Client: How does a nanobody grip a site where hydrophobic side chains lie among charged ones, on helices and strands? The target is a transposase IS200-like domain-containing protein from Weeksellaceae.

Target: MQIREQHLEESRFYHIYNRGINGQPIFLNDNHYKFFLKKTEKYLLSYFDIYAYCLMRNHFHFLLRTKELDPDIFPKSNGKTQGLHSAHHVYSKQLGKLISSYTQAFNKVEKRHGPLLESP

Starting nanobody: QVQLQESGGGLVQTGGSLRLSCKASGRYFSKYSVAWSRQAPGKQREFVASISNDGSTTYYSGSVKGRFTVSRDNAKETVYLQMNDLKPEDSAVYYCAAVLLGRDIERLELFVYWGRGTQVTVSS

Structure prediction before any mutation:
Amino acid sequence: MQIREQHLEESRFYHIYNRGINGQPIFLNDNHYKFFLKKTEKYLLSYFDIYAYCLMRNHFHFLLRTKELDPDIFPKSNGKTQGLHSAHHVYSKQLGKLISSYTQAFNKVEKRHGPLLESP
Amino acid sequence: QVQLQESGGGLVQTGGSLRLSCKASGRYFSKYSVAWSRQAPGKQREFVASISNDGSTTYYSGSVKGRFTVSRDNAKETVYLQMNDLKPEDSAVYYCAAVLLGRDIERLELFVYWGRGTQVTVSS
């Protein structure tokens, strides 16, 4: 299930999945898995409760729940965040940061260019 | 970021007991599974015991099963290794390590954060 096909709301469960373009490996060695887990900590743990993950050679899965957004940072109108700070945009941005940051790290150490994972 | 610090090592006679502590600092400790490993001089690092992030699952190497007990106190951000009936073969530097959740927590290859280690010496 791809990220872009889901509307992300606060306090909801989601299965998040992505895979390498044309089925290519996205984890070639233990260091790549460790890079990905460090990026997961950095970008996801403040916004999601992660209940499970599976990191396969050419794809990954998360089972996670969106956290309630801090109203002091993301003001609400009618009980929902509004505009550029909509819940969907906040969570999607964090997932995008994980993917982009991991891709940049992978490309650097493997001396390659361009996207690594299928379009959301 | 998780930073880990081991303590509780020392010199003990064969048949004795020690309790090691792995104190964590940083956010989200309760999301991390912890493993204990050890390395004796001239030997490869080996898995000793591990405990899942919520404490529900534990693993032990065959060489320590029945003698060692791993436990955790998430409120104190600490994991413990109770070592009973110690043998000279248990002498090593003991390290704790952490990984986010983790499925194969008896495999050390994916553990991201590592402590500096604490020496355990078991005399005959």

Consultant: It has to cover nonpolar surface while leaving polar groups with partners. All structures and outcomes here are computed, not measured, and numbering runs sequentially along each chain.

At the start, the binder's CDR3 residues L100 and L101 lie against the target around Y53, while L110 and V112 meet the helix running from D30. The binder's Y32 and Y113 both hydrogen-bond to target E41.

Client: What does Y32N/G102I do?

Consultant: It is predicted to diminish binding greatly. In CDR1, N32 loses the tyrosine's bond to target E41. In CDR3, I102 loses the glycine's backbone bond to target Y53, and the nanobody sits differently. Either change could be responsible.

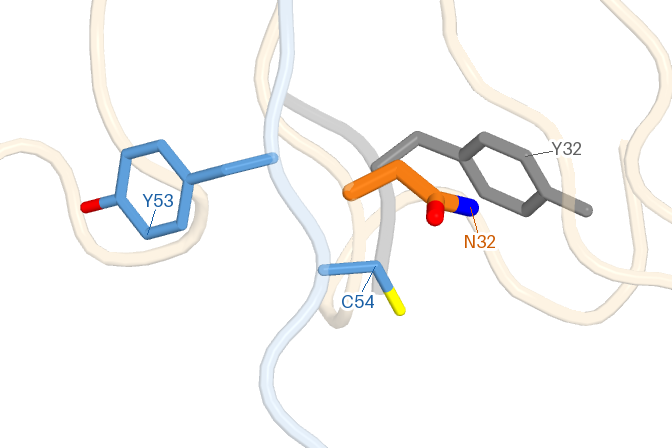
Y32N near target Y53 and C54, with the old binder laid onto the new pose; old side chains are gray, new ones orange and target residues blue. Here and below, any dashes link polar atoms that lie close in one sampled model; the discussion ignores those that don't recur across predictions.

Client: And V99W/L101Y/L110K/Y113R?

Consultant: That is predicted to bind far worse, with no reliable pose. It enlarges two CDR3 side chains and puts positive charges where L110 and Y113 meet the target's helix. Crowding and lost packing are both plausible.

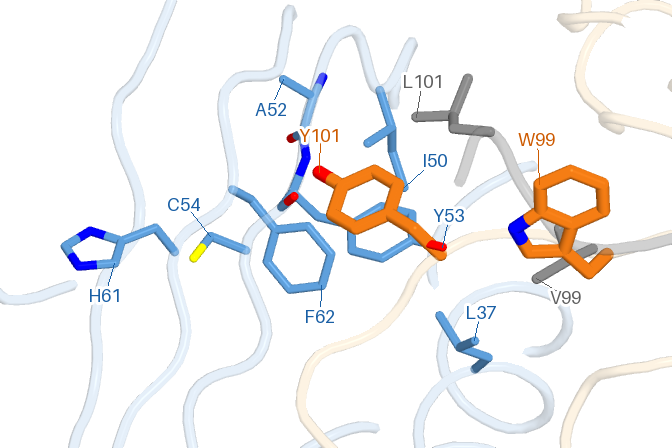
L101Y and V99W overlaid on the earlier pose, near target L37, I50 and Y53.

Client: What about K31V/R103S?

Consultant: It is predicted to be tolerated, without gain. Both original residues only graze the target. V31 reaches target L45 and binder Y32 settles against E41, while S103 makes no lasting contact. The starting design stays.

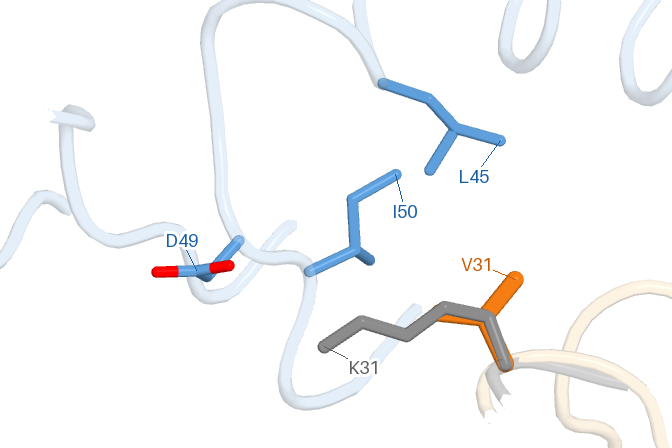
K31V beside target L45, D49 and I50.

Client: V99I alone?

Consultant: It is predicted to boost binding and becomes the incumbent. In CDR3, valine only brushes target L37 and Y53, whereas isoleucine rests against L37. Its extra carbon probably closes a small hydrophobic gap.

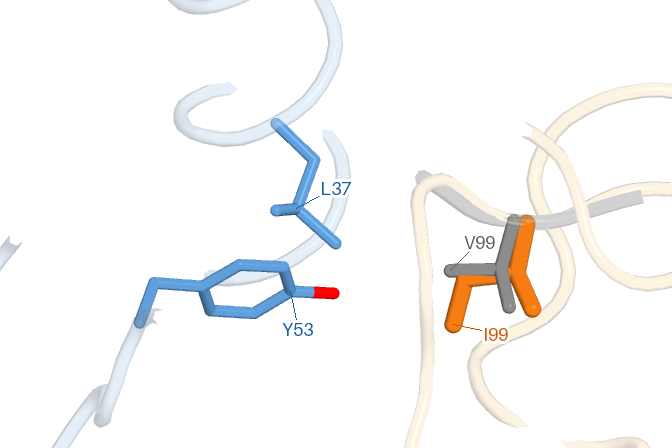
V99I with target L37 and Y53.

Client: From there, K31A/I99V/L110I/Y113N?

Consultant: This variant comes out far behind in the prediction and has no dependable pose. It undoes the isoleucine, reshapes the contact with target D30 and Y33, and removes a tyrosine bonded to E41. Their separate costs are unknown.

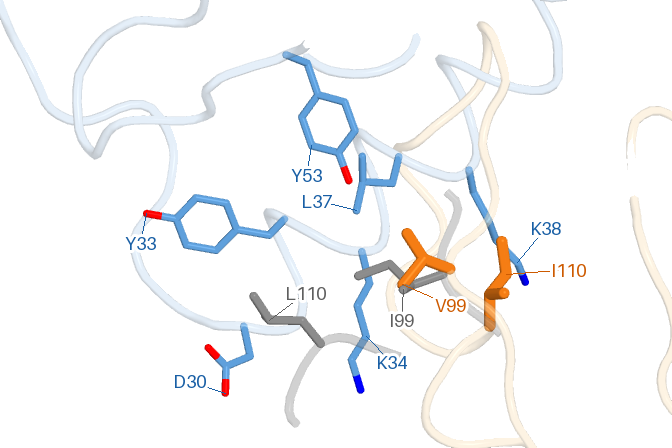
I99V and L110I overlaid on the earlier pose, near target D30, Y33 and L37.

Client: How does R27K/N53H/E106R/V112L fare?

Consultant: It is predicted to bind better, so all four changes are kept. L112 meets target K34, L37 and K38 as valine did, and the other three make no lasting contact. Binder L100 gains target L45 but stops packing against Y53, and binder Y28 loses its bond to S46. These contacts don't explain the gain.

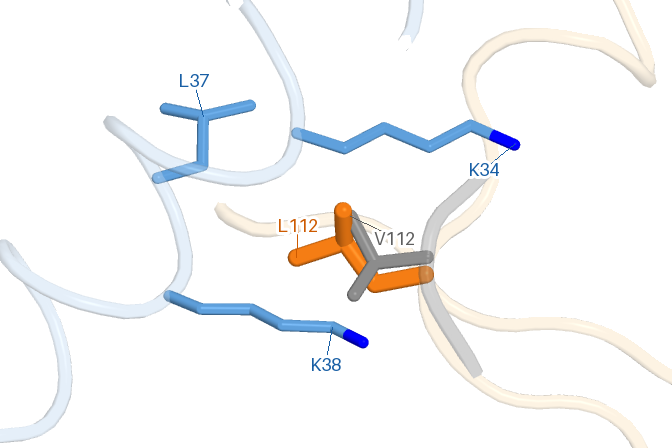
V112L against target K34, L37 and K38.

Client: Then R103L/I105L?

Consultant: The pair is predicted to be advantageous and joins the incumbent. Arginine only skims target C54, but L103 nestles against Y53 and L55, although binder L112 lets go of L37. L105 stays clear of the target. Added hydrophobic cover at 103 is the likelier cause, though it isn't isolated.

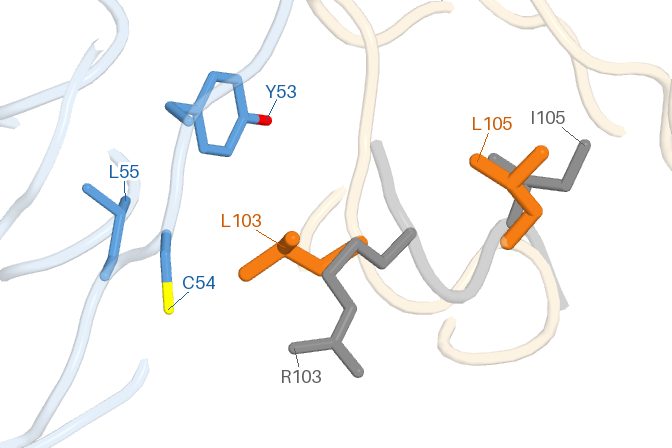
R103L and I105L, with target Y53, C54 and L55.

Client: What happens with Y32N/L100K?

Consultant: It is predicted to be very damaging, leaving no credible pose. Y32's bond to target E41 is given up, and a charge replaces the leucine lying against T40 and L45. Burying lysine there would probably be costly.

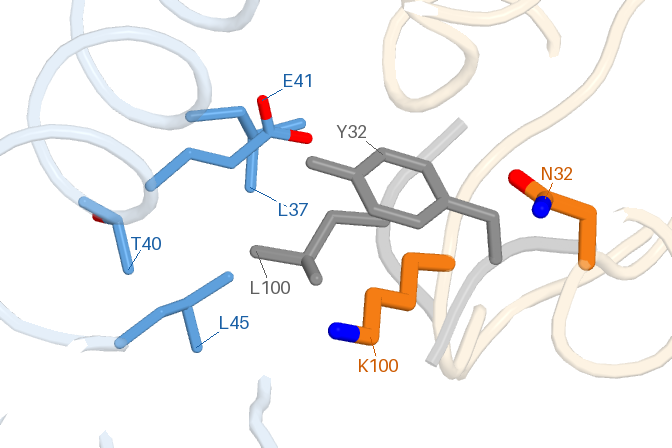
L100K and Y32N near target T40, E41 and L45.

Client: L101N/G102Q/L112F/Y113N?

Consultant: That is predicted to bind much worse, and its placement is uncertain. Polar asparagine seems a poor substitute for the leucine covering target I50, A52 and Y53. The variant also adds bulk at 102 and 112 and removes Y113, so the blame can't be assigned.

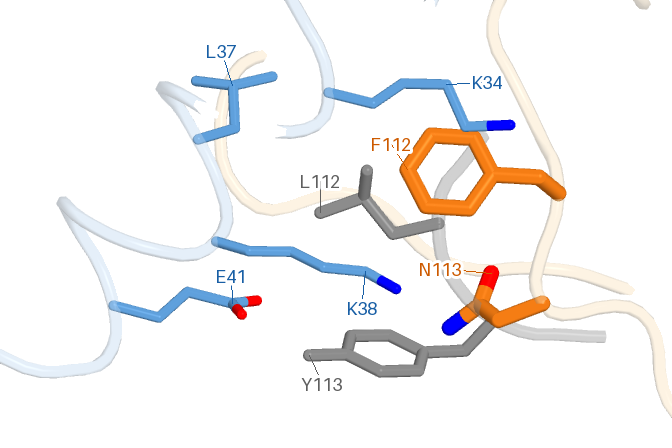
L112F and Y113N overlaid on the earlier pose, near target K34, K38 and E41.

Client: What about Y28R in CDR1?

Consultant: It comes out behind in the prediction. Arginine still leans on target L45 and adds hydrogen bonds to its backbone and to S46. However, it brings positive charge close to target K67, and binder K31 loses its bond to the I50 backbone. Those costs may outweigh the new bonds.

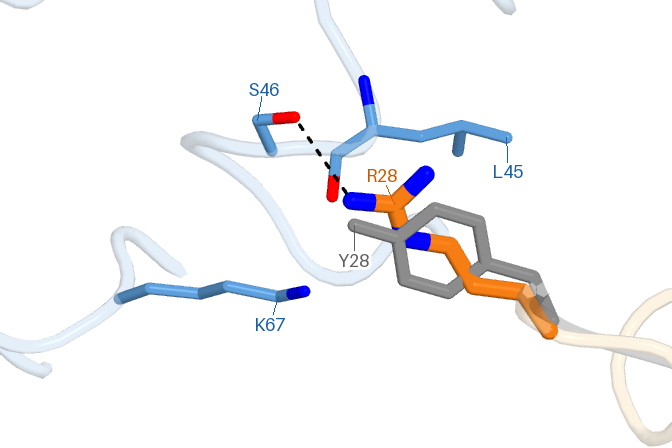
Y28R with target L45, S46 and K67.

Client: And Y28F?

Consultant: It is predicted to be tolerated, leaving binding about level, and the incumbent keeps tyrosine. Either ring rests on target L45, which suggests that the hydroxyl adds little.

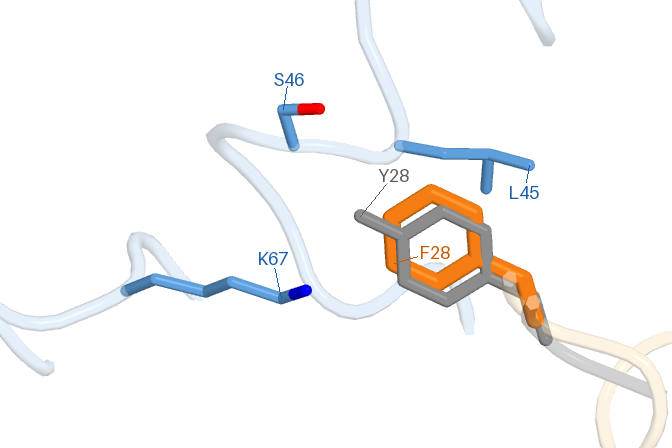
Y28F with target L45, S46 and K67.

Client: What does R107N/E109Y do?

Consultant: It is predicted to diminish binding sharply, and no trustworthy pose emerges. Asparagine cannot keep R107's salt bridge with target D30, and a bulky ring replaces a glutamate that only brushes D30 and K34. Either could matter.

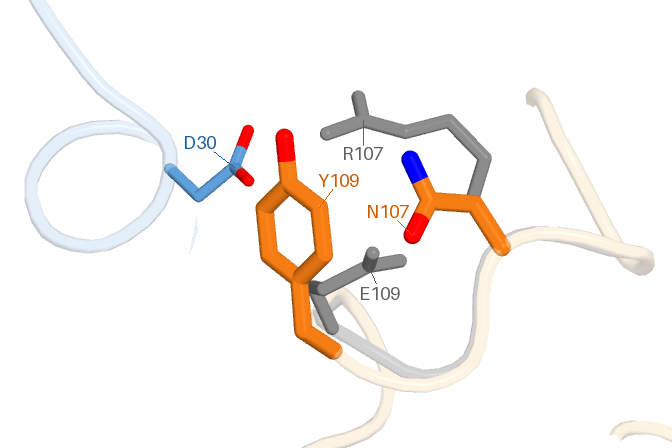
E109Y and R107N overlaid on the earlier pose, near target D30.

Client: L101V/E109D/L110F/L112S?

Consultant: This is predicted to bind far worse. V101 keeps target Y53 but loses I50 and A52, while F110 and S112 hardly reach the helix. D109 bonds to K34 through the backbone but sits near the like-charged D30, and R107's salt bridge disappears. Binder K31 trades its I50 bond for a salt bridge with D49, and Y28 bonds to S46, apparently too little to compensate.

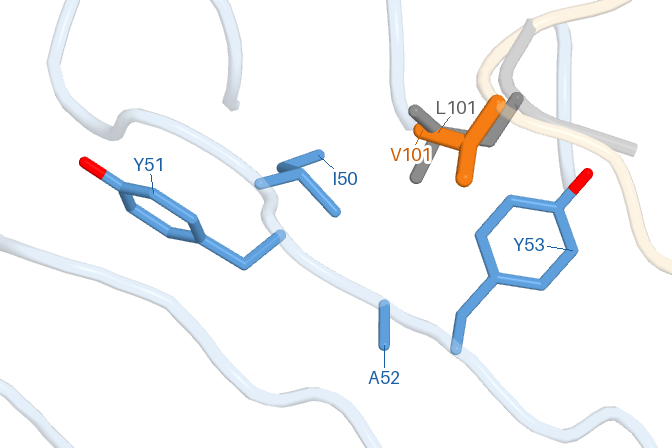
L101V beside target I50, A52 and Y53.

Client: How about Y28F/L100E/L101D/Y113F?

Consultant: It comes out far behind in the prediction, without a convincing pose. Y28F is neutral alone, so suspicion falls on the two acids replacing well-packed leucines and on losing the hydroxyl that Y113 offers target E41.

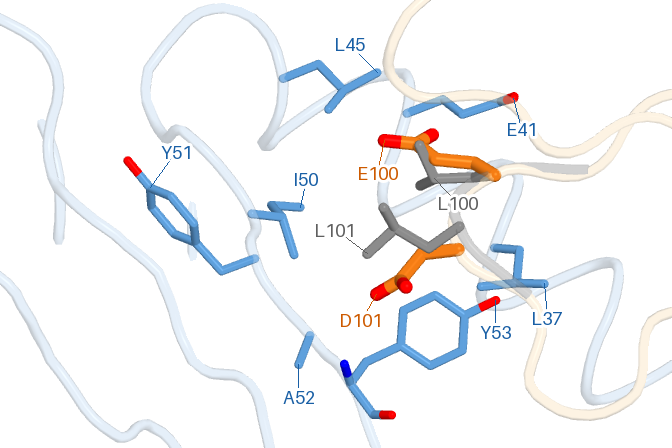
L100E and L101D overlaid on the earlier pose, near target L45, I50 and Y53.

Client: And R107F/Y113F?

Consultant: That is predicted to be severely damaging, and the pose is unresolved. Phenylalanine can supply neither the salt bridge to target D30 nor the hydrogen bond to E41. At least one probably matters.

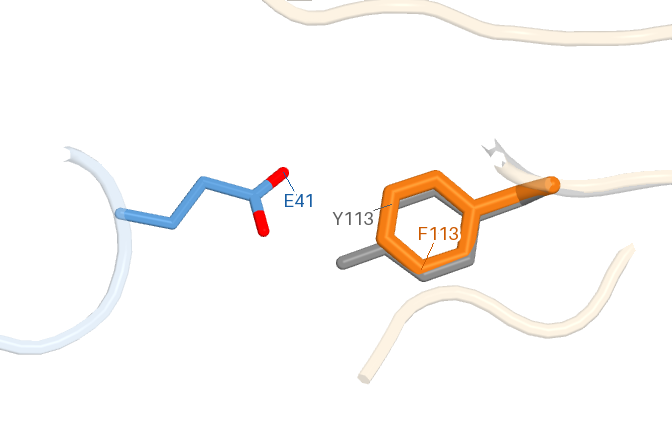
Y113F overlaid on the earlier pose, near target E41.

Client: Which design is best overall?

Consultant: The one carrying R27K/N53H/V99I/R103L/I105L/E106R/V112L. It is predicted to bind far better than the start, with a confidently modelled interface.

Final nanobody: QVQLQESGGGLVQTGGSLRLSCKASGKYFSKYSVAWSRQAPGKQREFVASISHDGSTTYYSGSVKGRFTVSRDNAKETVYLQMNDLKPEDSAVYYCAAILLGLDLRRLELFLYWGRGTQVTVSS

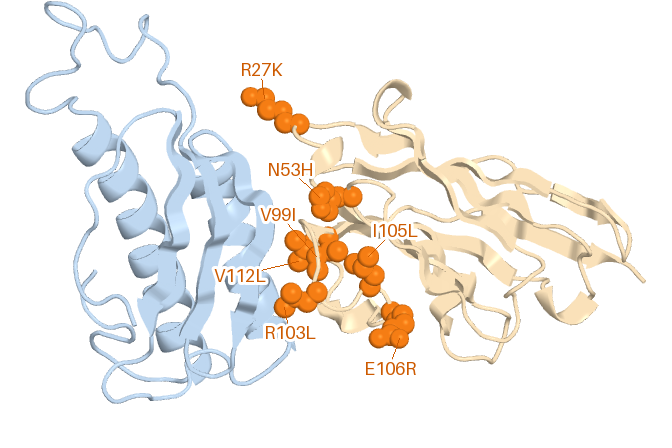
The final complex, with the target pale blue, the binder pale orange and side chains that differ from the start as orange spheres.

Client: So what does this target want?

Consultant: The predictions favor an aliphatic CDR3. Binder I99 meets target L37, L100 covers T40 and L45, L101 covers I50, A52 and Y53, and L103 reaches Y53 and L55. Backbone bonds from L100 and G102 hold Y53, while L110 and L112 lie along the helix at D30, K34 and K38.

Around that core, they favor keeping binder Y32 and Y113 paired with target E41, R107 paired with D30, and an aromatic ring at 28 against L45.

They disfavor arginine at 28, near target K67. They also argue against polar or charged residues at 100 and 101 and against removing the partners of the target's acids, though that evidence comes from combined changes.